Q: The target is an ACT domain-containing protein from Deinococcus, possibly just one domain of it, and the binder is an antibody Fv. Where do they meet?

Target: MSVMESEARKRGSMVTLQRLDGEYAILKLSPDTTPPDWAFQGDFSSITRTPSELSIVCDARFAPLQAKAEIGWVVYQLVGQFGFDQFGILESLIRPLADAGISILSISTFDTDYILVKHTHEEQARAALSAAGHQFSETPEVPVG

Starting design: VH: QVQLVQSGAEVKKPGASVKVSCKASGYTFTDYYNHWVRQAPGQGLEWIGKIDPEDGETHFNQKFEDRATLTVDRSTSTVYMELSSLRSEDTAVYYCAKSLTGWLEYWGQGTTVTVSS VL: DIQMTQSPSSLSASVGDRVTITCRTSGNIYGLLAWYQQKPGKAPKLLIYNAKILVDAVPSRFSGSGSGTDYTLTISSLQPEDFATYYCQHYYGGLWTFGGGTKVEIK

Computed backbone of the complex, before any changes:
Amino acid sequence: MSVMESEARKRGSMVTLQRLDGEYAILKLSPDTTPPDWAFQGDFSSITRTPSELSIVCDARFAPLQAKAEIGWVVYQLVGQFGFDQFGILESLIRPLADAGISILSISTFDTDYILVKHTHEEQARAALSAAGHQFSETPEVPVG
Amino acid sequence: QVQLVQSGAEVKKPGASVKVSCKASGYTFTDYYNHWVRQAPGQGLEWIGKIDPEDGETHFNQKFEDRATLTVDRSTSTVYMELSSLRSEDTAVYYCAKSLTGWLEYWGQGTTVTVSS
Amino acid sequence: DIQMTQSPSSLSASVGDRVTITCRTSGNIYGLLAWYQQKPGKAPKLLIYNAKILVDAVPSRFSGSGSGTDYTLTISSLQPEDFATYYCQHYYGGLWTFGGGTKVEIK
């Protein structure tokens, strides 16, 4: 391992996180389902199709009664934009959470990442991330549409 | 047609345990969460906990966490709720309910548990 | 934990009346609220979820509204079969919490 790789790993790291309002659900639909309009409502959603499922992350208040939902998720956005040539950023978030025994999901977009934790683990998650040197914003740094 | 059929009424003494069954039919048992809610005479509804029949994972209201147990038998599509160290204030109708989301879409008929000295 | 206060605890009304029941929470639940109807000796029945969405086959005289910490169930023209006890419920933050109930009685 080169000195440059060691320094990049050491530096991978300090981000500001913004909690999105509300509570989120993760829903499983048939892979043959056309992505429904309710899945696009609110400030954040993620829709992933595989041969076995159409998976939707959305604000729980838009979730329909007839789709199985894993509820109770809160979403943290990494504030800012991150280039594809940056590495170690997501690991710097996931590692402290894993070390604290906290189950998480992560969703990467073109600009940034989103980390989902259960509401019941949120206080522990914030403590673990703060201890690892990350910060939390009380207002959005990036417009949310 | 969806059915949740619960076991019959129980009369117990303080300090005993009770185990109530909830047999599901008319839907895919492992696709839905199973919740338990109780209602004391003349009182409101109180959530006890839930279980995912797919993997047996449970979550409880803290009030019941040390006394309540939820288990499943997938081969009979049945959920069991056990409440131990019974007190007179545990006298209630106990309901099971199915849920795809956080909302309790369909409820069993209820099981009356009476705890008396 | 987010507490719920449901009011009134009971009310008397006549067939045809407009009935309003409220549910207030100690913190924002972001619209994650349901309404249930319970008749004596029967299990509760889900009427409305996500504050305002009617369950299929529930009569259109039932409606829900509200956001944040204040939520309302309205029955626009009360029918004989609507005399029952009504409960609100949320699950925000991982705890299924019910309001204290509102008994709607015939005047």
């Amino acid at each position: 391992m080169s000195v440059m790789e060691s320094e990049a790993r050491k530096r991978g790291s300090m981000v500001t996180l913004q909690r999105l309002d509300g509570e989120y659900a993760i829903l499983k639909l048939s892979p043959d389902t056309t992505p429904p309009d309710w899945a696009f409502q609110g400030d954040f959603s993620s829709i992933t199709r595989t041969p076995s499922e159409l998976s939707i992350v959305c604000d729980a208040r838009f979730a329909p009664l007839q789709a199985k939902a894993e509820i109770g998720w809160v979403v943290y956005q990494l504030v800012g934009q991150f280039g594809f040539d940056q590495f170690g950023i997501l690991e710097s978030l996931i590692r402290p959470l894993a070390d604290a025994g906290i189950s998480i999901l992560s969703i990467s977009t073109f600009d940034t990442d989103y980390i989902l934790v259960k509401h019941t683990h949120e206080e522990q998650a914030r403590a673990a991330l703060s201890a690892a040197g990350h910060q939390f914003s009380e207002t959005p740094e990036v417009p949310v549409g | 047609q969806v059915q949740l059929v619960q076991s019959g009424a129980e009369v117990k003494k303080p300090g005993a345990s009770v185990k109530v069954s909830c047999k599901a039919s008319g839907y895919t048992f492992t696709d839905y969460y199973n919740h338990w809610v109780r209602q004391a005479p003349g009182q409101g509804l109180e959530w006890i906990g839930k279980i995912d029949p797919e993997d047996g994972e449970t979550h409880f209201n803290q009030k019941f966490e040390d006394r309540a147990t939820l288990t499943v038998d997938r081969s009979t599509s049945t959920v069991y709720m056990e409440l131990s160290s019974l007190r007179s204030e545990d006298t209630a109708v106990y309901y099971c309910a199915k849920s795809l989301t956080g909302w309790l879409e369909y409820w069993g008929q209820g099981t009356t548990v009476t705890v008396s000295s | 934990d987010i507490q719920m206060t449901q009011s009134p605890s009971s009310l008397s009304a006549s067939v045809g009346d407009r009935v309003t029941i409220t549910c207030r929470t100690s913190g924002n639940i972001y619209g994650l609220l349901a309404w249930y109807q319970q008749k004596p000796g029967k299990a509760p029945k889900l009427l409305i979820y996500n504050a305002k969405i009617l369950v299929d086959a529930v009569p259109s005289r039932f409606s829900g509204s509200g956001s944040g910490t204040d939520y309302t169930l309205t029955i626009s023209s009360l029918q004989p079969e609507d005399f029952a006890t009504y409960y609100c419920q949320h699950y925000y933050g991982g705890l299924w919490t019910f309001g204290g109930g509102t008994k709607v009685e015939i005047k």

A: The modelled site centers on target residues A60 to G72, including hydrophobic L65 and I71 and charged R61, K68 and E70. It also takes in the region from R19 to E23, along with H119. Numbering runs sequentially along each chain, not by an antibody scheme. All structures and outcomes here come from computation, not measurement.

Q: The first step is VH Y33I. This tyrosine lies against target K68 and hydrogen-bonds to E70 and the A69 backbone. What happens?

A: The edit is predicted to be very damaging, and no reliable binding pose emerges. Isoleucine has neither the ring nor the hydroxyl, so it probably cannot engage this target strand in the same way. The starting design remains the current lead.

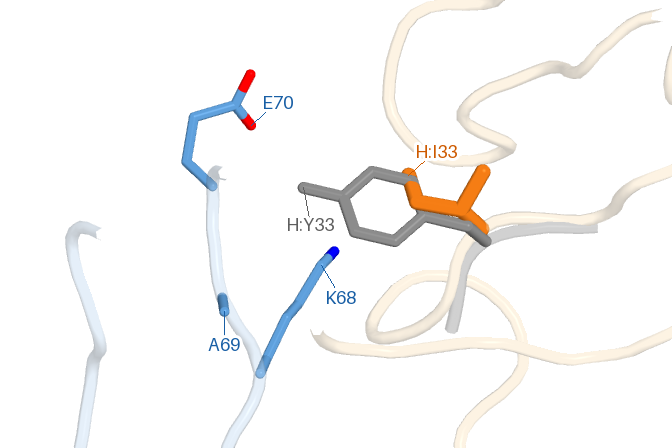
VH Y33I is overlaid on the earlier pose near target K68, A69 and E70, with the old side chain gray, the new one orange and target residues blue. In every panel, a dashed line is a polar contact in that particular model; a bond that most other predictions lack is treated as absent in the text.

Q: What about VL G31E, where the glycine has no consistent target contact?

A: It is predicted to be advantageous and becomes the current lead. The glutamate rests against target R61 and forms a salt bridge with it, so the gain likely comes from placing a complementary charge where there was no side chain.

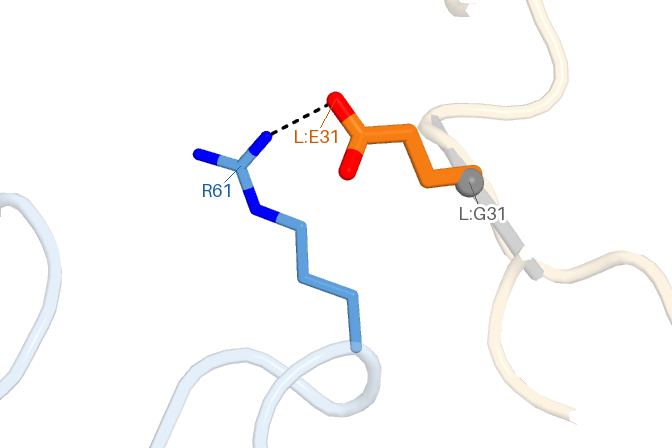
VL G31E is shown with target R61.

Q: Next, VH G102A joins VL Y91A/Y92L/L95I. VH G102 grazes target I71, and VL Y91 leans on it. VL Y92 hydrogen-bonds to target R19 and contacts E23 and H119, while VL L95 has no stable partner. How does this fare?

A: The step is computed to be favorable, and all four edits carry forward. VL I95 reaches target T120, and VL L92 keeps E23 and H119 without the R19 bond. Both alanines only brush the target, and VL Y30 loses target D21. The new T120 contact may help, but no edit can be credited individually.

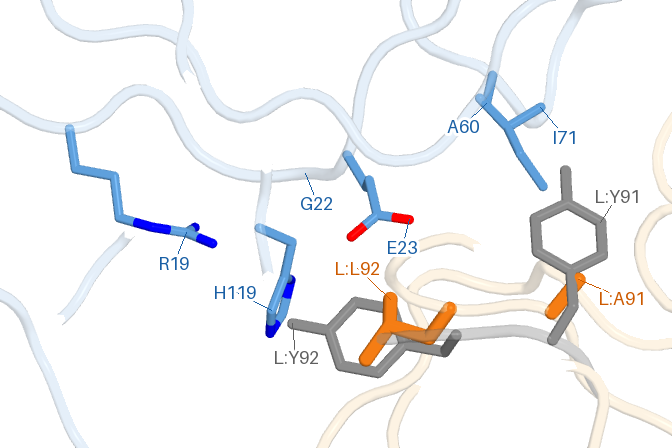
VL Y91A/Y92L is shown among target R19, G22, E23, A60, I71 and H119.

Q: VH L100 lies along target Q66, A67 and K68, and its backbone hydrogen-bonds to that of A69. What does VH L100F do?

A: It is predicted to be strongly harmful and is dropped. The phenylalanine contacts target L65 and Q66, giving up A67, K68 and the backbone bond. VH Y33 and VL N50 also lose bonds to the target backbone, and new contacts elsewhere do not compensate. The ring seems too bulky to sit where leucine does.

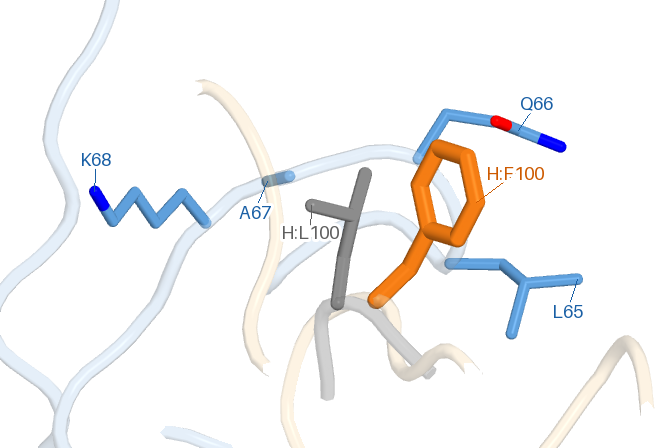
VH L100F appears beside target L65, Q66, A67 and K68.

Q: And VH D52Q, at an aspartate that forms a salt bridge with target K68?

A: This is computed to be unfavorable, so the aspartate stays. Glutamine only skims K68, although the VH D31 backbone gains a hydrogen bond to that lysine. A neutral amide is probably a poor substitute for the negative charge.

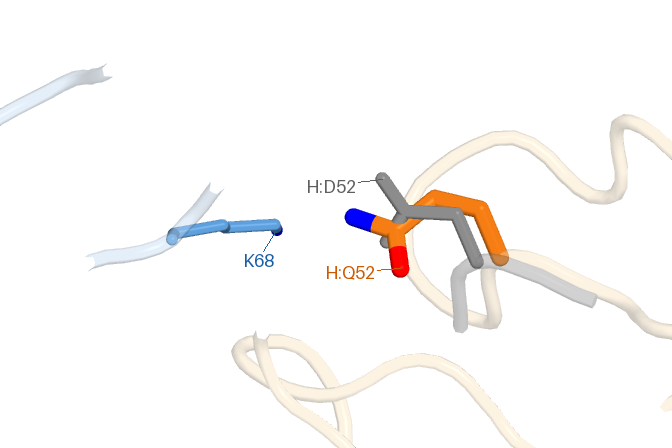
VH D52Q is shown with target K68.

Q: Consider VH W103F with VL L32E/N50S/I95P. VH W103 touches target L65, VL L32 meets E23, A60 and R61, VL N50 bonds to the R61 and A63 backbone, and VL I95 touches T120. What is the result?

A: The set is predicted to be highly damaging and is discarded. The pose shifts, and although VH F103 retains target L65, VL S50 and P95 make no lasting contact. VL E32 sits close to target E23, so repulsion plausibly adds to the cost of the lost hydrogen bonds.

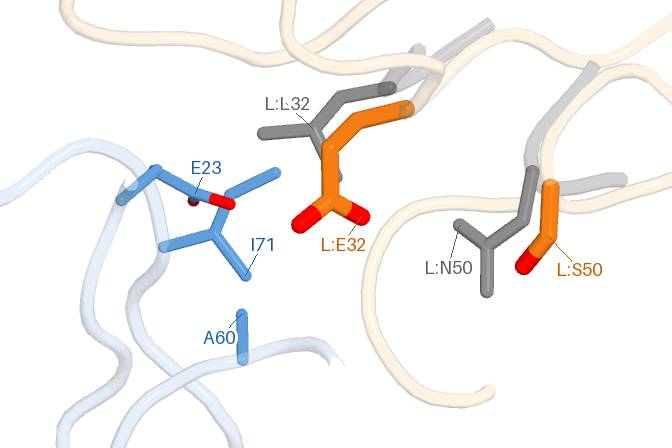
VL L32E/N50S is shown near target E23, A60 and I71, with the old binder overlaid on the new pose.

Q: How about VH T30P/A102I with VL L92Q/G94R? VL L92 contacts target E23 and H119. The others touch the target lightly: VH T30 at K68, VH A102 at I71, and VL G94 at I71 and G72.

A: It is computed to be very unfavorable, and the current lead stands. The variant cannot be placed with confidence, so no contacts explain the result. Crowding by larger side chains near target I71 is one possibility.

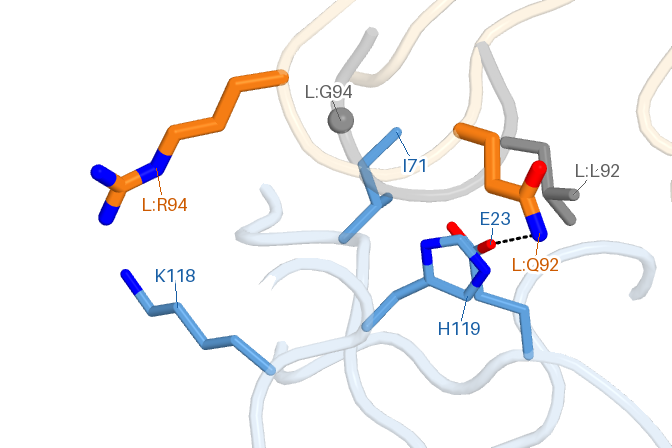
VL L92Q/G94R appears with target E23, I71, K118 and H119.

Q: The next step is VL E31Q/L32I/Y49A/N50G. VL E31, L32 and N50 all engage target R61, and VL Y49 rests on target L65. What follows?

A: It is predicted to be harmful and is not kept. VL Q31 touches target R61 without a salt bridge, and VL I32 retains only E23. VL A49 hardly reaches target L65, and VL G50 loses the backbone bonds. The loss probably reflects a thinner grip along this whole stretch.

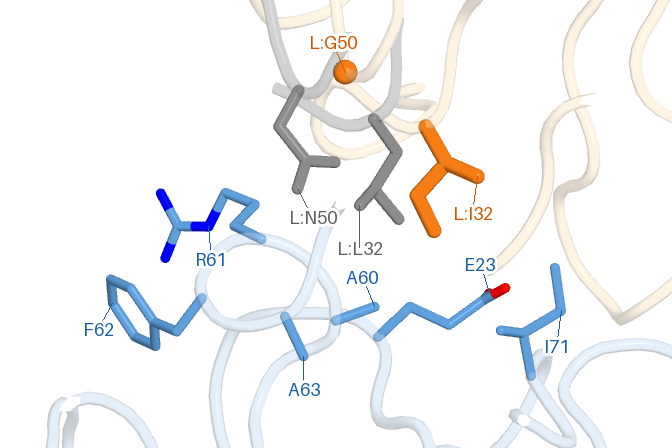
VL L32I/N50G is shown with target E23, A60, R61, F62, A63 and I71.

Q: What of VH D31Y/D52V with VL Y49V/L92V? VH D31 grazes target K68 and VH D52 pairs with its charge, while VL Y49 contacts target L65 and VL L92 contacts E23 and H119.

A: This is predicted to be severely damaging, yields no dependable pose and is set aside. Removing two acids near target K68 may contribute, in line with VH D52Q, but the effects cannot be separated.

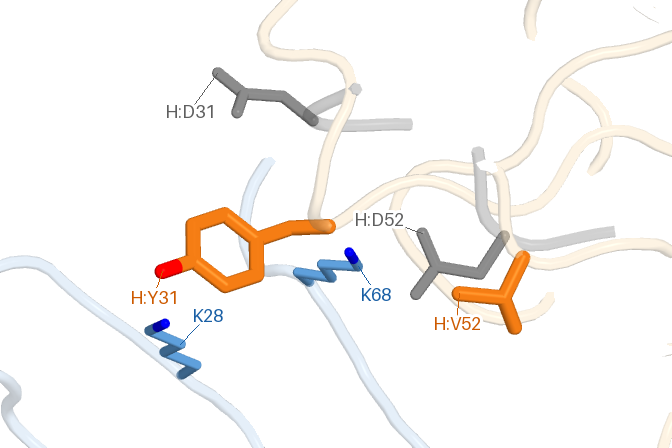
VH D31Y/D52V is overlaid on the earlier pose near target K28 and K68.

Q: Now take VH S99A with VL Y30K/I53N/W96L. VL Y30 touches target G22 and VL W96 touches I71, while the other two have no regular contact. How does it compare?

A: It is predicted to be helpful, and all four edits enter the current lead. VL K30 forms salt bridges with target D21 and E141 and contacts G22 and E23, though it approaches positively charged R19. VH A99, VL N53 and VL L96 have no stable target partner. Elsewhere, VL Y49, N50 and V55 gain target P64, the A60 backbone and L65, respectively, while VH Y33 loses its A69 bond. The salt bridges are a plausible cause, but the lysine is not tested alone.

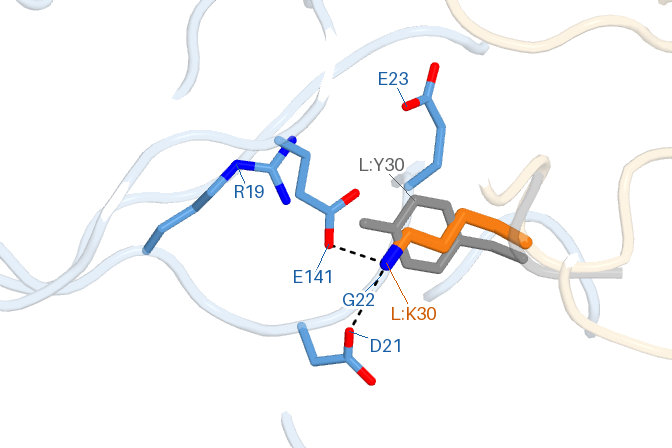
VL Y30K is shown among target R19, D21, G22, E23 and E141.

Q: What about VH Y33V with VL Y49H/G94D/I95W? VH Y33 engages target K68 through E70, VL Y49 covers P64 and L65, VL G94 brushes E23, I71 and G72, and VL I95 meets T120.

A: The combination is computed to be strongly unfavorable and is rejected, with no trustworthy pose to inspect. Losing VH Y33 echoes the first step, although the other edits may also hurt.

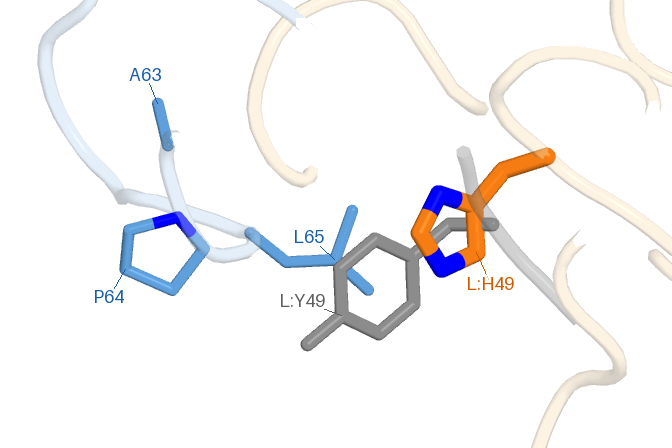
VL Y49H appears beside target A63, P64 and L65.

Q: And VL G94V alone, at that glycine lightly touching target E23, I71 and G72?

A: It is predicted to be very harmful, so glycine stays. No convincing pose remains. The loop may need a backbone shape that glycine allows, or may lack room for a branched side chain.

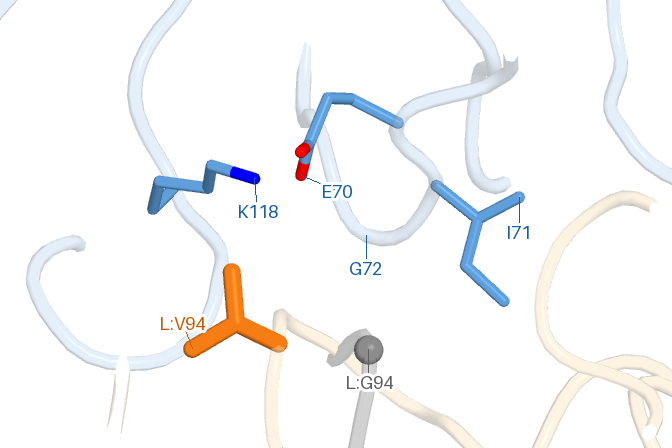
VL G94V is shown with target E70, I71, G72 and K118.

Q: How does VH D52S/E105R with VL N50F/G93E do? VH D52 pairs with target K68, and VH E105 touches L65. VL N50 bonds to the target backbone at A60, R61 and A63, and the VL G93 backbone bonds to target E23.

A: It is predicted to be highly damaging, and the current lead is unchanged. With the pose uncertain, the reasons are tentative: serine lacks the charge for target K68, phenylalanine cannot make asparagine's hydrogen bonds, and glutamate could repel target E23.

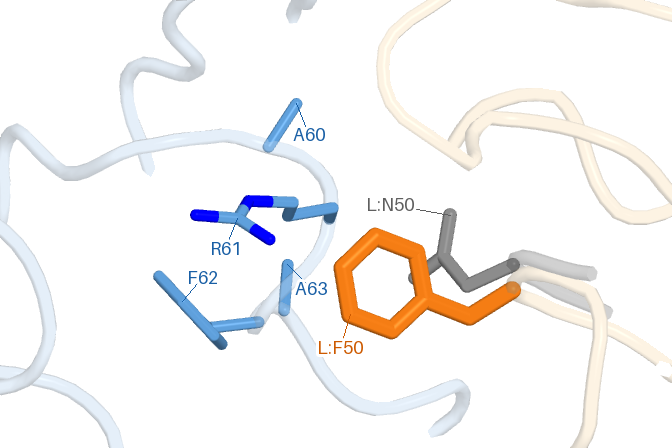
VL N50F is overlaid on the earlier pose near target A60, R61, F62 and A63.

Q: And VH E105V with VL Y49W/G93S/G94A? The first two positions contact target L65, VL G93 bonds to target E23, and VL G94 skims E23, I71 and G72.

A: This is computed to be very unfavorable and is not adopted. The L65 contacts survive, but VL S93 loses the E23 bond and, like VL A94, only grazes the target. VH L100 also loses target A67, K68 and its A69 bond. Replacing the glycines may disturb how the Fv sits, consistent with VL G94V.

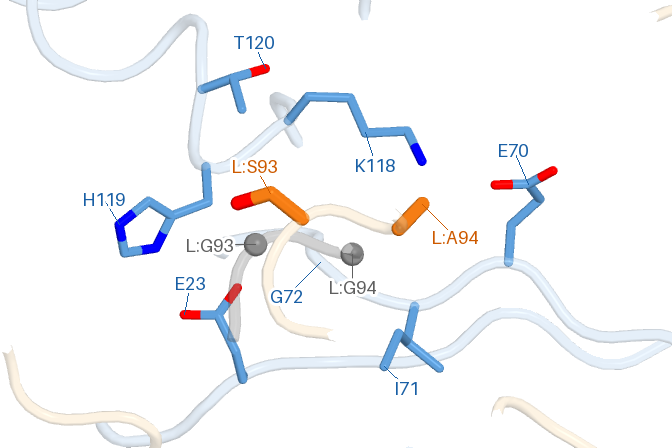
VL G93S/G94A is shown with target E23, E70, I71, G72, K118, H119 and T120.

Q: Which design comes out best overall?

A: The one carrying VH S99A/G102A and VL Y30K/G31E/I53N/Y91A/Y92L/L95I/W96L. Together these edits are predicted to be highly advantageous over the start, and the interface is modelled with confidence.

Its sequence is: VH: QVQLVQSGAEVKKPGASVKVSCKASGYTFTDYYNHWVRQAPGQGLEWIGKIDPEDGETHFNQKFEDRATLTVDRSTSTVYMELSSLRSEDTAVYYCAKALTAWLEYWGQGTTVTVSS VL: DIQMTQSPSSLSASVGDRVTITCRTSGNIKELLAWYQQKPGKAPKLLIYNAKNLVDAVPSRFSGSGSGTDYTLTISSLQPEDFATYYCQHALGGILTFGGGTKVEIK

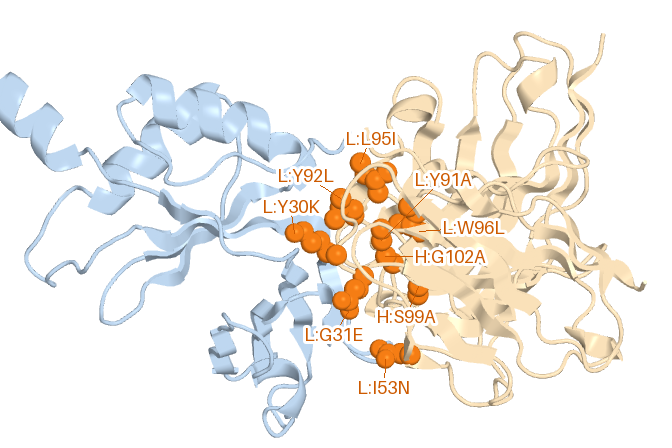
The whole final complex is shown with the target pale blue, the binder pale orange and side chains that differ from the start as orange spheres.

Q: So what does this target want from a binder?

A: The predictions favor complementary charges around a hydrophobic contact. Acids at VH 52 and 54 face target K68, lysine at VH 50 faces E70, and lysine at VL 30 faces D21 and E141. Glutamate at VL 31, facing target R61, is the one gain traced to a single edit. Target L65 is surrounded by VH T101, W103 and E105 and VL L46, Y49 and V55.

They also favor tyrosine at VH 33 and leucine at VH 100 along the target's K68 strand, and glycine at VL 94. Less certainly, since the evidence comes from combined edits, they favor leucine at VL 32, a hydrogen-bonding asparagine at VL 50 and glycine at VL 93. They argue against neutralizing VH 52, placing an acid beside target E23, or adding bulk at VH 100 or the VL glycine pair.